# Nanobody substitutions against a DUF3489 domain-containing protein

The target is a DUF3489 domain-containing protein from Phyllobacteriaceae.

Target sequence: MQKSTKANVILKKLRMTRGATVAQMMEATDWQSHSVRGFLSAVVRKKLDLNLVSEVGRDGQRRYRILDEDAGGAS

Starting nanobody, numbered sequentially along the chain: QVQLVESGGGLVQAGGSLRLSCAASGYTSSIHTIGWYRQAPGKERELVAGINWRSGRTYYADSVKGRFTISRDNAKNTVYLQMNSLKPEDTAVYYCAALDLNDVDKRYWGQGTQVTVSS

The predicted pose of the binder on its target:
Amino acid sequence: MQKSTKANVILKKLRMTRGATVAQMMEATDWQSHSVRGFLSAVVRKKLDLNLVSEVGRDGQRRYRILDEDAGGAS
Amino acid sequence: QVQLVESGGGLVQAGGSLRLSCAASGYTSSIHTIGWYRQAPGKERELVAGINWRSGRTYYADSVKGRFTISRDNAKNTVYLQMNSLKPEDTAVYYCAALDLNDVDKRYWGQGTQVTVSS
Repeated sequence: MQKSTKANVILKKLRMTRGATVAQMMEATDWQSHSVRGFLSAVVRKKLDLNLVSEVGRDGQRRYRILDEDAGGAS
Repeated sequence: QVQLVESGGGLVQAGGSLRLSCAASGYTSSIHTIGWYRQAPGKERELVAGINWRSGRTYYADSVKGRFTISRDNAKNTVYLQMNSLKPEDTAVYYCAALDLNDVDKRYWGQGTQVTVSS
């Protein structure tokens, strides 16, 4: 029942305009950094095929976010 | 292991159009998304538009919505950015970048192509 709760927490953070750092996702889930990165690659990018992007900010920290998608439709 | 080559930049009058191309080669199965970024002198590099390599879903920065269109040709491993209604504020070096499917921190950059919009 609670298996996807931590996943949903990460997804909510990634959909916010500010996005999230790995450290923020670790804090929210109690996951290690490699588990967060594994989730971003295996679930967010591969399984859900979401447009996960990131940028390094002025503070030197990389922030990840999911961008809004227009209906592209190609298969 | 992925190489990106941009083309199509140049000088154009305000209101004009230009189409950029980004040809991907090498280990292209590692690509999740190809995006266009731009950097004007004295400013930070910013995201312009992107396209999911597998699904074709697109995204755009608000400043270019309705004017720019990103598209892909899977047979040629090429992504296009059609830029219409160009403004002097669009002047920048445009880069394409490929975001890695497995390593969310890895990306591959092209060499950049200059776009100059004169008033």

All structures here are predicted, and every binding outcome is computed from them rather than measured.

## Asn52→His

Asn52, in the binder's CDR2, hydrogen-bonds to Asp49 and Asn51 in a target loop. Asn52→His yields a looser predicted binder than the starting design. The mutant cannot be placed reliably, so its contacts are unknown; the larger ring may fit this loop poorly in the starting context.

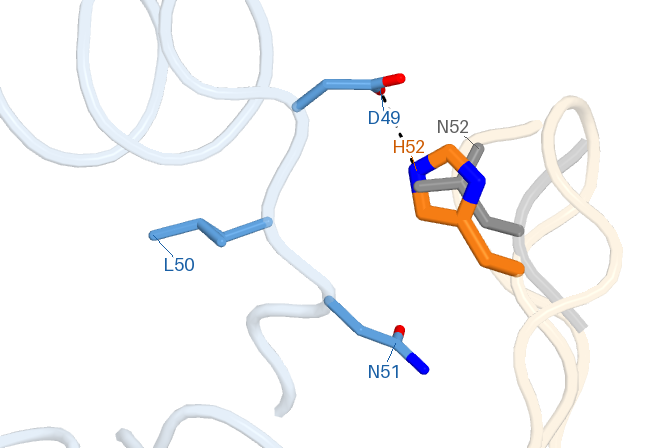
Asn52→His beside target Asp49, Leu50 and Asn51, with the old side chain gray, the new one orange and target residues blue. Here and below, any dashes link polar atoms that lie close in one sampled model; the description keeps to bonds found in a majority of the models.

## Asp100→Trp/Asp105→His/Arg107→Leu

In CDR3, Asp100 makes a backbone hydrogen bond to target Arg45, and Asp105 pairs with target Arg37 and hydrogen-bonds to Tyr64. Binder Arg107 hydrogen-bonds to target Ser54 and lies near the like-charged Arg62. Predicted binding goes down, and no dependable complex emerges. Removing acids from a basic surface is a plausible cause, although no substitution is isolated.

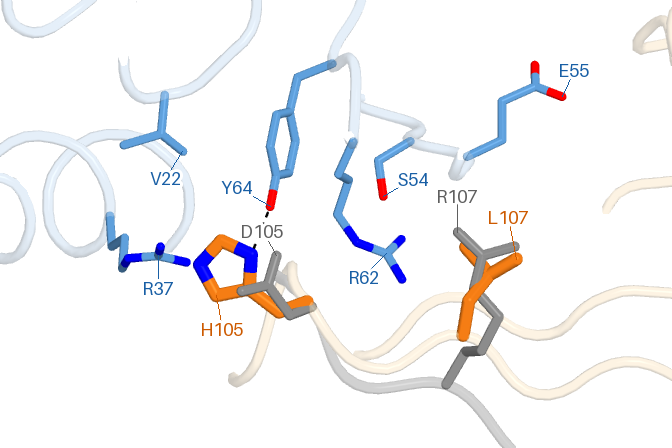
Asp105→His and Arg107→Leu with target Arg37, Ser54, Arg62 and Tyr64.

## Leu99→Arg/Val104→Arg

CDR3 Leu99 rests against target Arg45 and Val53, while Val104 nestles among target Leu40, Ser41, Arg45, Leu52 and Tyr64. The computed verdict is worsened binding, with an uncertain binder position. Both substitutions bring positive charge toward target Arg45, and the Val104 pocket is probably too small for arginine.

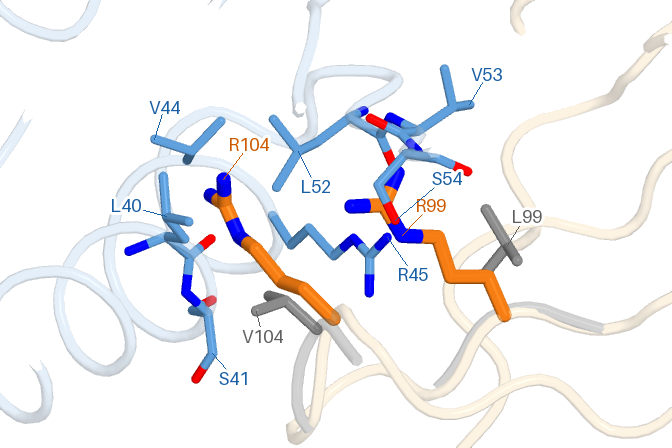
Val104→Arg and Leu99→Arg, overlaid on the earlier pose, with target Ser41, Arg45, Leu52 and Val53.

## Arg57→Trp

CDR2 Arg57 lies against target Glu69 and forms a salt bridge with it. Tryptophan here is predicted to give a looser binder. The model finds no convincing arrangement, possibly because a rigid, neutral ring suits this acidic loop less than arginine does.

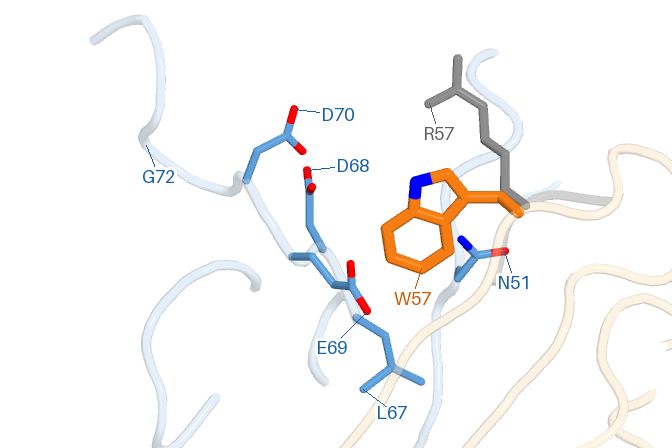
Arg57→Trp near target Asp68, Glu69 and Asp70.

## Tyr59→Phe

CDR2 Tyr59 lies across target Asn51, Val53 and Leu67. With Tyr59→Phe, modelled binding falls and the docking becomes unreliable. The contacts do not explain this, since only the hydroxyl is removed and it makes no identified hydrogen bond in the starting design.

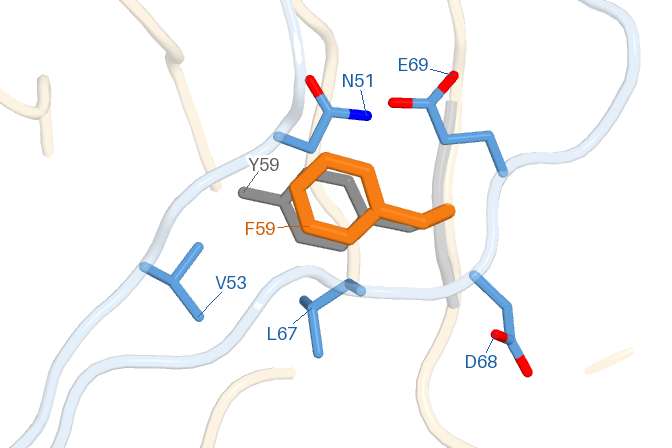
Tyr59→Phe, overlaid on the earlier pose, with target Asn51, Val53 and Leu67.

## Arg54→Val/Arg57→Tyr/Leu101→Asn

In CDR2, Arg54 grazes target Asp49 and Arg57 pairs with target Glu69; CDR3 Leu101 leans on target Lys46. Predicted binding worsens, and the complex is poorly defined. Taking positive charge away from the acidic loops may contribute, as may losing the leucine's packing.

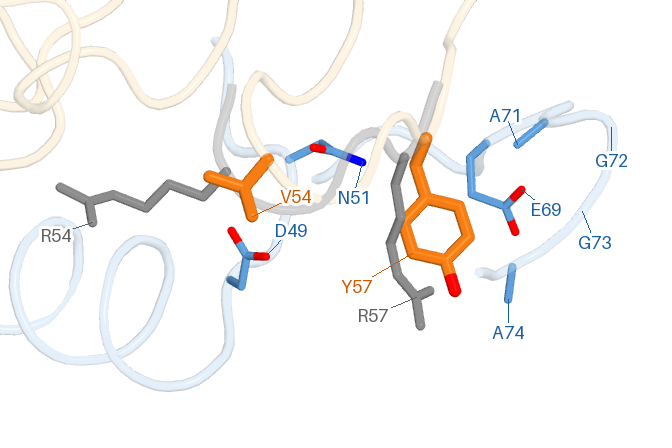
Arg57→Tyr and Arg54→Val near target Asp49, Asn51 and Glu69.

## Ser55→Asp/Asp103→Gln

CDR2 Ser55 only brushes target Asp49, and CDR3 Asp103 has similarly slight contact with target Arg45. The mutant is a looser binder in the prediction, with no trustworthy placement. Charge may matter even at this periphery, because the pair adds an acid near an acid and removes one near an arginine.

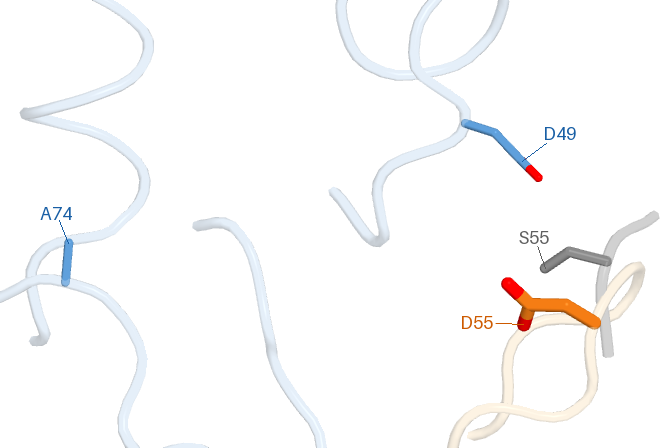
Ser55→Asp with target Asp49 and Ala74.

## His32→Tyr/Asn102→Asp

CDR1 His32 sits against target Arg45 and hydrogen-bonds to Asp49 and the Arg45 and Leu50 backbones. CDR3 Asn102 hydrogen-bonds to target Ser41 and Lys46. Computed binding goes down. The binding mode is unresolved, so neither substitution can be singled out, and the starting design remains the best so far.

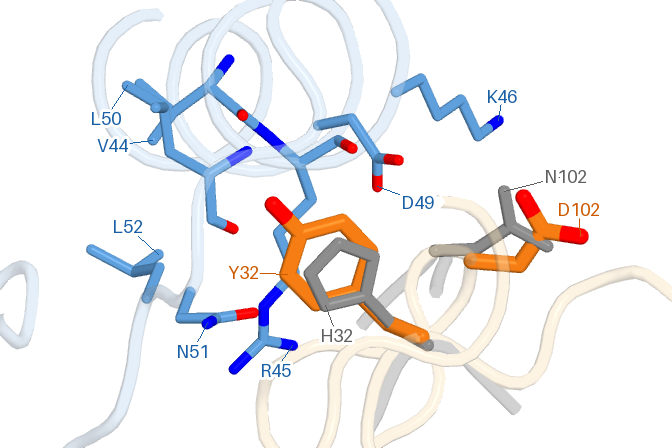
His32→Tyr and Asn102→Asp, overlaid on the earlier pose, with target Arg45, Lys46, Asp49 and Leu50.

## Asn52→His/Arg107→Gln

Binder Asn52 hydrogen-bonds to target Asp49 and Asn51, and binder Arg107 to target Ser54, close to Arg62. Predicted binding improves, and both substitutions carry forward.

His52 hydrogen-bonds to target Asp49 and Glu69 and fits along the Asp49–Asn51 loop. Gln107 keeps the bond to the target's Ser54 backbone, while binder Tyr59 loses contact with target Val53. Because Asn52→His alone lowers predicted binding, relief of repulsion from target Arg62 is a likely contributor, although Arg107→Gln is not tested alone.

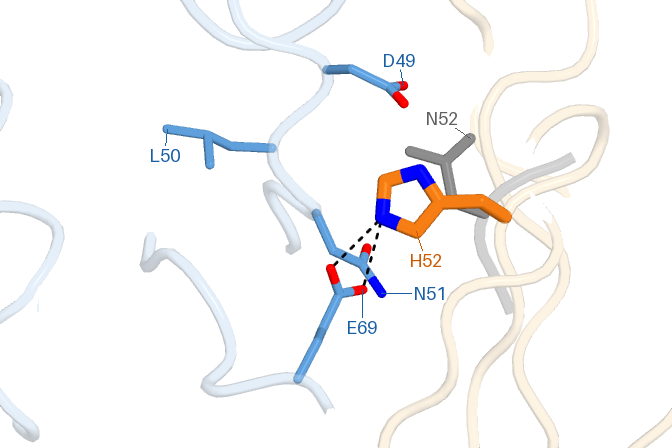
Asn52→His with target Asp49, Leu50, Asn51 and Glu69.

## His32→Tyr/Leu99→Glu/Leu101→Ala

Binder His32, Leu99 and Leu101 all lie against target Arg45. His32 also hydrogen-bonds to that residue's backbone and to target Asp49, while Leu99 touches target Val53 and Leu101 touches target Lys46. The combination yields a tighter predicted binder and becomes the best design so far.

Glu99 forms a salt bridge with target Arg45 while still touching Val53. Tyr32 stays against Arg45 and hydrogen-bonds to the target's Leu50 backbone, and Ala101 makes little contact. Binder Val104 and Asp105 gain backbone hydrogen bonds to target Ser54 and Arg62, respectively, whereas His52 loses a bond to target Asp49 and Asn102 its bond to target Ser41. The new charge pair is an attractive explanation, but credit belongs to the set.

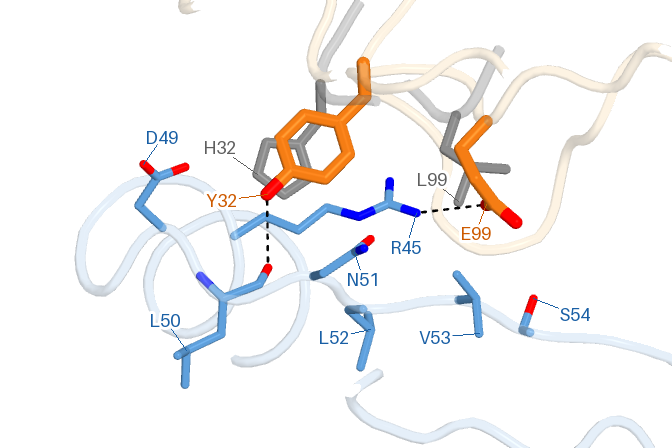
His32→Tyr and Leu99→Glu with target Arg45, Leu50 and Val53.

## Arg57→Trp

Binder Arg57 now forms salt bridges with target Asp49 and Glu69 and hydrogen-bonds to the Asp49 backbone. Modelled binding drops sharply with tryptophan, and the binder's location is again uncertain. The ring presumably cannot reproduce arginine's polar contacts with these loops.

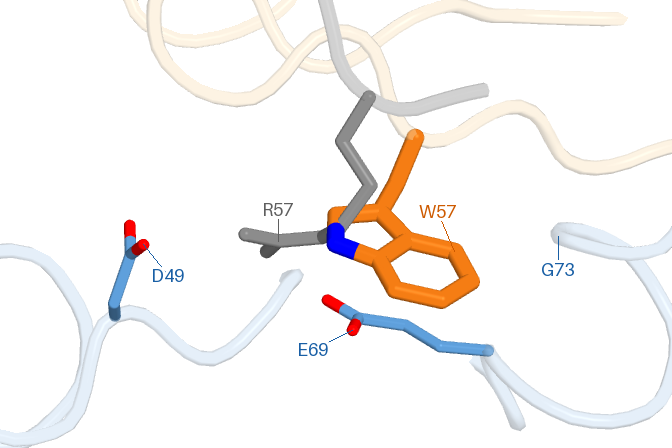
Arg57→Trp with target Asp49, Glu69 and Gly73.

## Tyr32→Asn/Arg57→Tyr

Binder Tyr32 contacts target Arg45 and the Leu50 backbone, and binder Arg57 bridges target Asp49 and Glu69. The predicted verdict is much worse binding.

Asn32 keeps those contacts and adds a hydrogen bond to the target's Leu52 backbone, and binder Thr33 gains contacts with target Asn51 and Val53. Tyr57 merely rests on target Glu69, however, and binder His52 and Tyr59 lose hold of that residue. Together with the tryptophan mutants, this suggests that aromatics suit position 57 poorly, though Asn32 may share the cost.

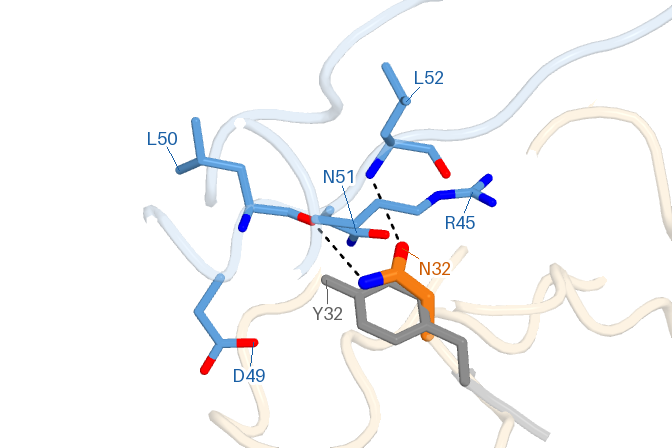
Tyr32→Asn with target Arg45, Leu50 and Leu52.

## Thr33→Asp/Glu99→Gln

CDR1 Thr33 makes marginal contact with target Asn51, while binder Glu99 pairs with target Arg45 and touches Val53. These substitutions yield a far looser predicted binder that cannot be docked with confidence. Glutamine keeps glutamate's shape but lacks its charge, which may explain the decline; the new acid at position 33 could also be responsible.

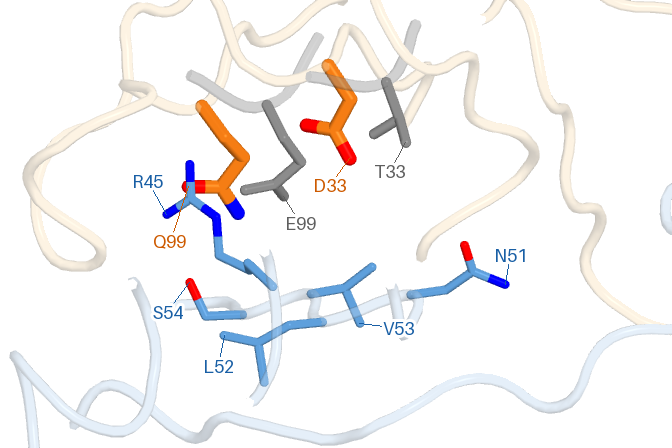
Glu99→Gln and Thr33→Asp with target Arg45, Asn51 and Val53.

## Thr33→Ser

Binder Thr33 sits at the edge of contact with target Asn51. With serine, computed binding goes up, and this mutant becomes the best design so far.

Ser33 hydrogen-bonds to target Asn51, perhaps because losing the methyl group lets the hydroxyl approach. Binder Tyr32 gains contacts with the target's Arg45 backbone and Leu50, and framework Lys43 makes a backbone hydrogen bond to target Arg58. Binder Arg57 loses its salt bridges and His52 its bond to target Glu69, so those contacts appear dispensable here.

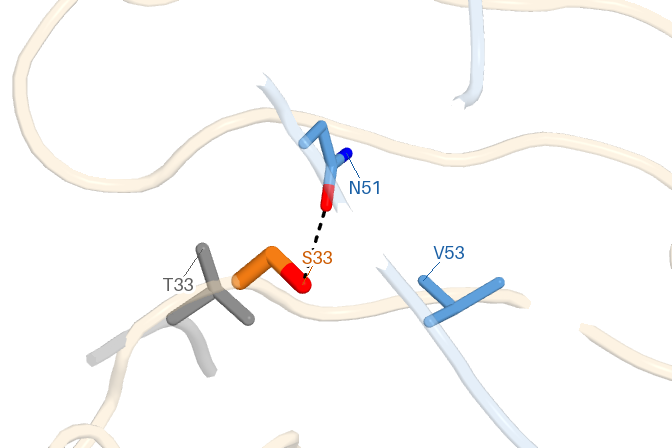
Thr33→Ser with target Asn51 and Val53.

## Gln107→Tyr

Binder Gln107 hydrogen-bonds to Ser54 and Arg62 on the target's strands. Predicted binding worsens greatly with tyrosine, leaving no credible model of the complex. The bulky ring probably cannot match the flexible amide's hydrogen-bond geometry.

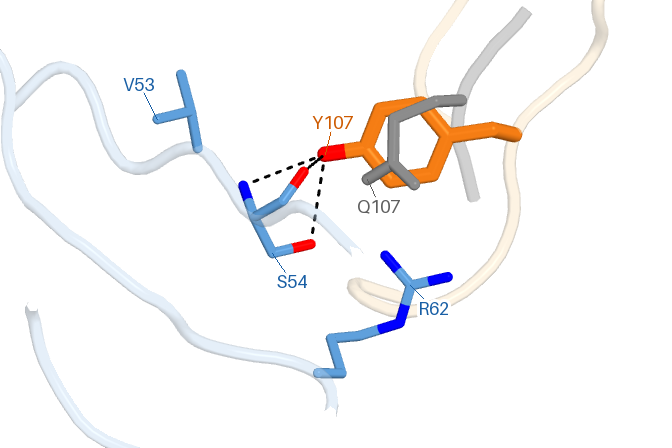
Gln107→Tyr with target Val53, Ser54 and Arg62.

## His52→Asn

Binder His52 hydrogen-bonds to the side chain and backbone of target Asp49 and lies against Asn51. Restoring asparagine yields a looser predicted binder. Asn52 still touches target Asn51 but loses the Asp49 bonds, and binder Lys43 releases target Arg58. The preference is the reverse of that in the starting design, so histidine's advantage seems to depend on the other substitutions.

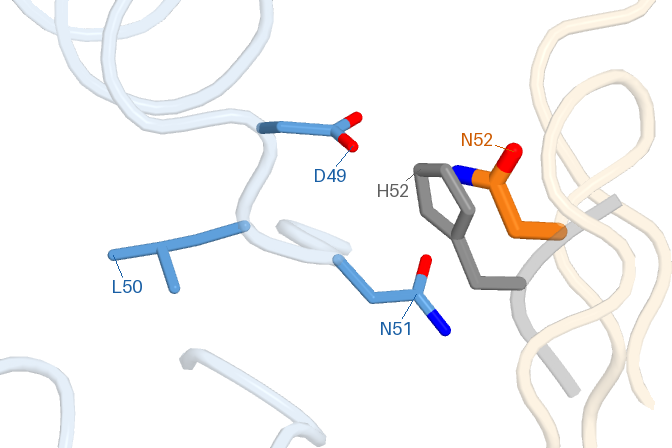
His52→Asn with target Asp49, Leu50 and Asn51.

## Tyr32→Glu/Asp105→Ser

Binder Tyr32 lies against target Arg45 and Leu50 and hydrogen-bonds to their backbones. Binder Asp105 forms salt bridges with target Arg37 and Arg62 and a hydrogen bond with Tyr64. Modelled binding falls steeply, and the orientation is undetermined. Losing either the ring's packing or the acid between the arginines could account for this.

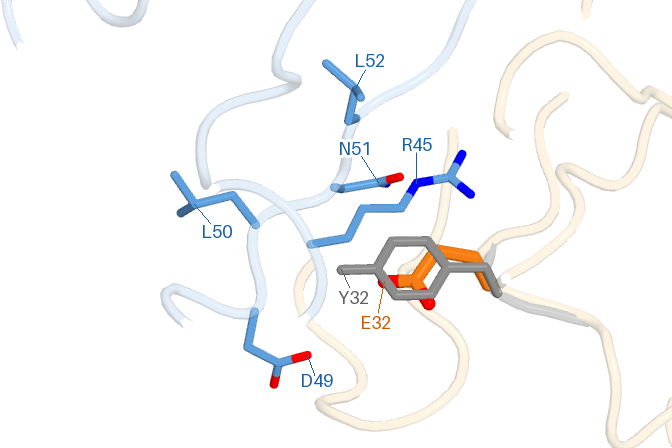
Tyr32→Glu, overlaid on the earlier pose, with target Arg45, Asp49 and Leu50.

## Tyr59→Phe/Glu99→Lys

Binder Tyr59 now hydrogen-bonds to target Arg65 and rests on Leu67. Binder Glu99 pairs with target Arg45, touches Val53 and hydrogen-bonds to the Ser54 backbone. Predicted binding is far worse, with no reliable geometry. Lysine likely repels target Arg45 and phenylalanine lacks the hydroxyl for Arg65, but their effects are not separated.

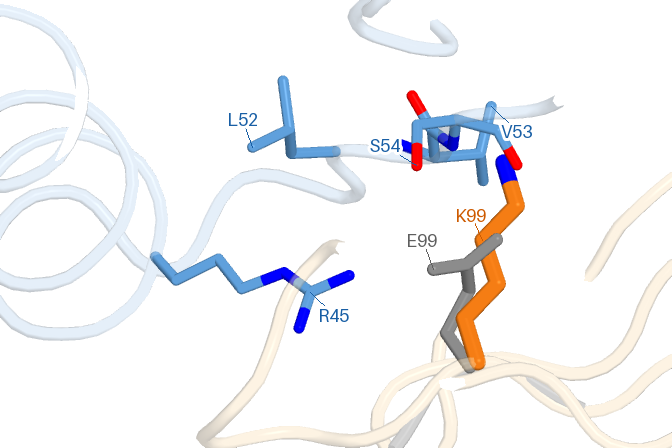
Glu99→Lys, overlaid on the earlier pose, with target Arg45, Val53 and Ser54.

## What the target asks of a binder

The best design overall carries His32→Tyr/Thr33→Ser/Asn52→His/Leu99→Glu/Leu101→Ala/Arg107→Gln. Its predicted binding is far better than that of the starting design, although confidence in the modelled interface is only moderate.

Final sequence: QVQLVESGGGLVQAGGSLRLSCAASGYTSSIYSIGWYRQAPGKERELVAGIHWRSGRTYYADSVKGRFTISRDNAKNTVYLQMNSLKPEDTAVYYCAAEDANDVDKQYWGQGTQVTVSS

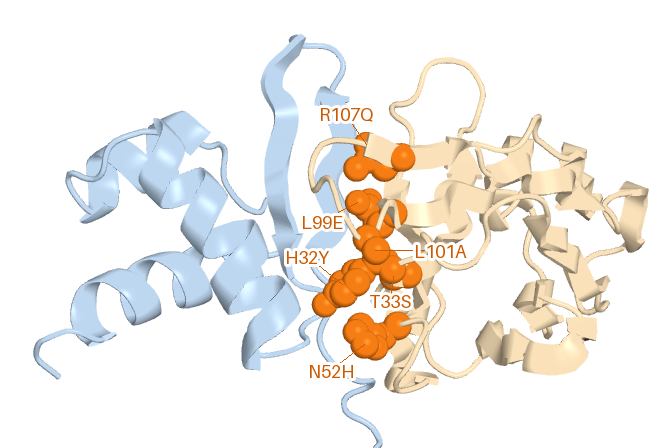
The final complex, with the target pale blue, the binder pale orange and side chains that differ from the start as orange spheres.

The predictions favor a CDR3 that meets the target's basic helix and strands with acidic or neutral side chains. Binder Glu99 pairs with target Arg45, and Asp105 with target Arg37 and Arg62. The compact, hydrophobic Val104 fills the pocket by target Leu52 and Tyr64, and the neutral amide of Gln107 bonds to target Ser54 and Arg62. Several of these preferences rest on combined substitutions and remain inferences.

Along the target's Arg45–Asn51 stretch, the models favor an aromatic Tyr32, a small hydroxyl at binder position 33 and, given the other substitutions, His52. They also favor keeping binder Arg57, which bonds to the target's Asp49 backbone, and Tyr59, which contacts target Arg65 and Leu67. The binder's framework adds contacts with target Glu55, Arg58 and Leu67.

The predictions argue against positive charge at binder positions 99 and 104, loss of the acid at 105, aromatic rings at 57 or 107, and removal of the Tyr59 hydroxyl.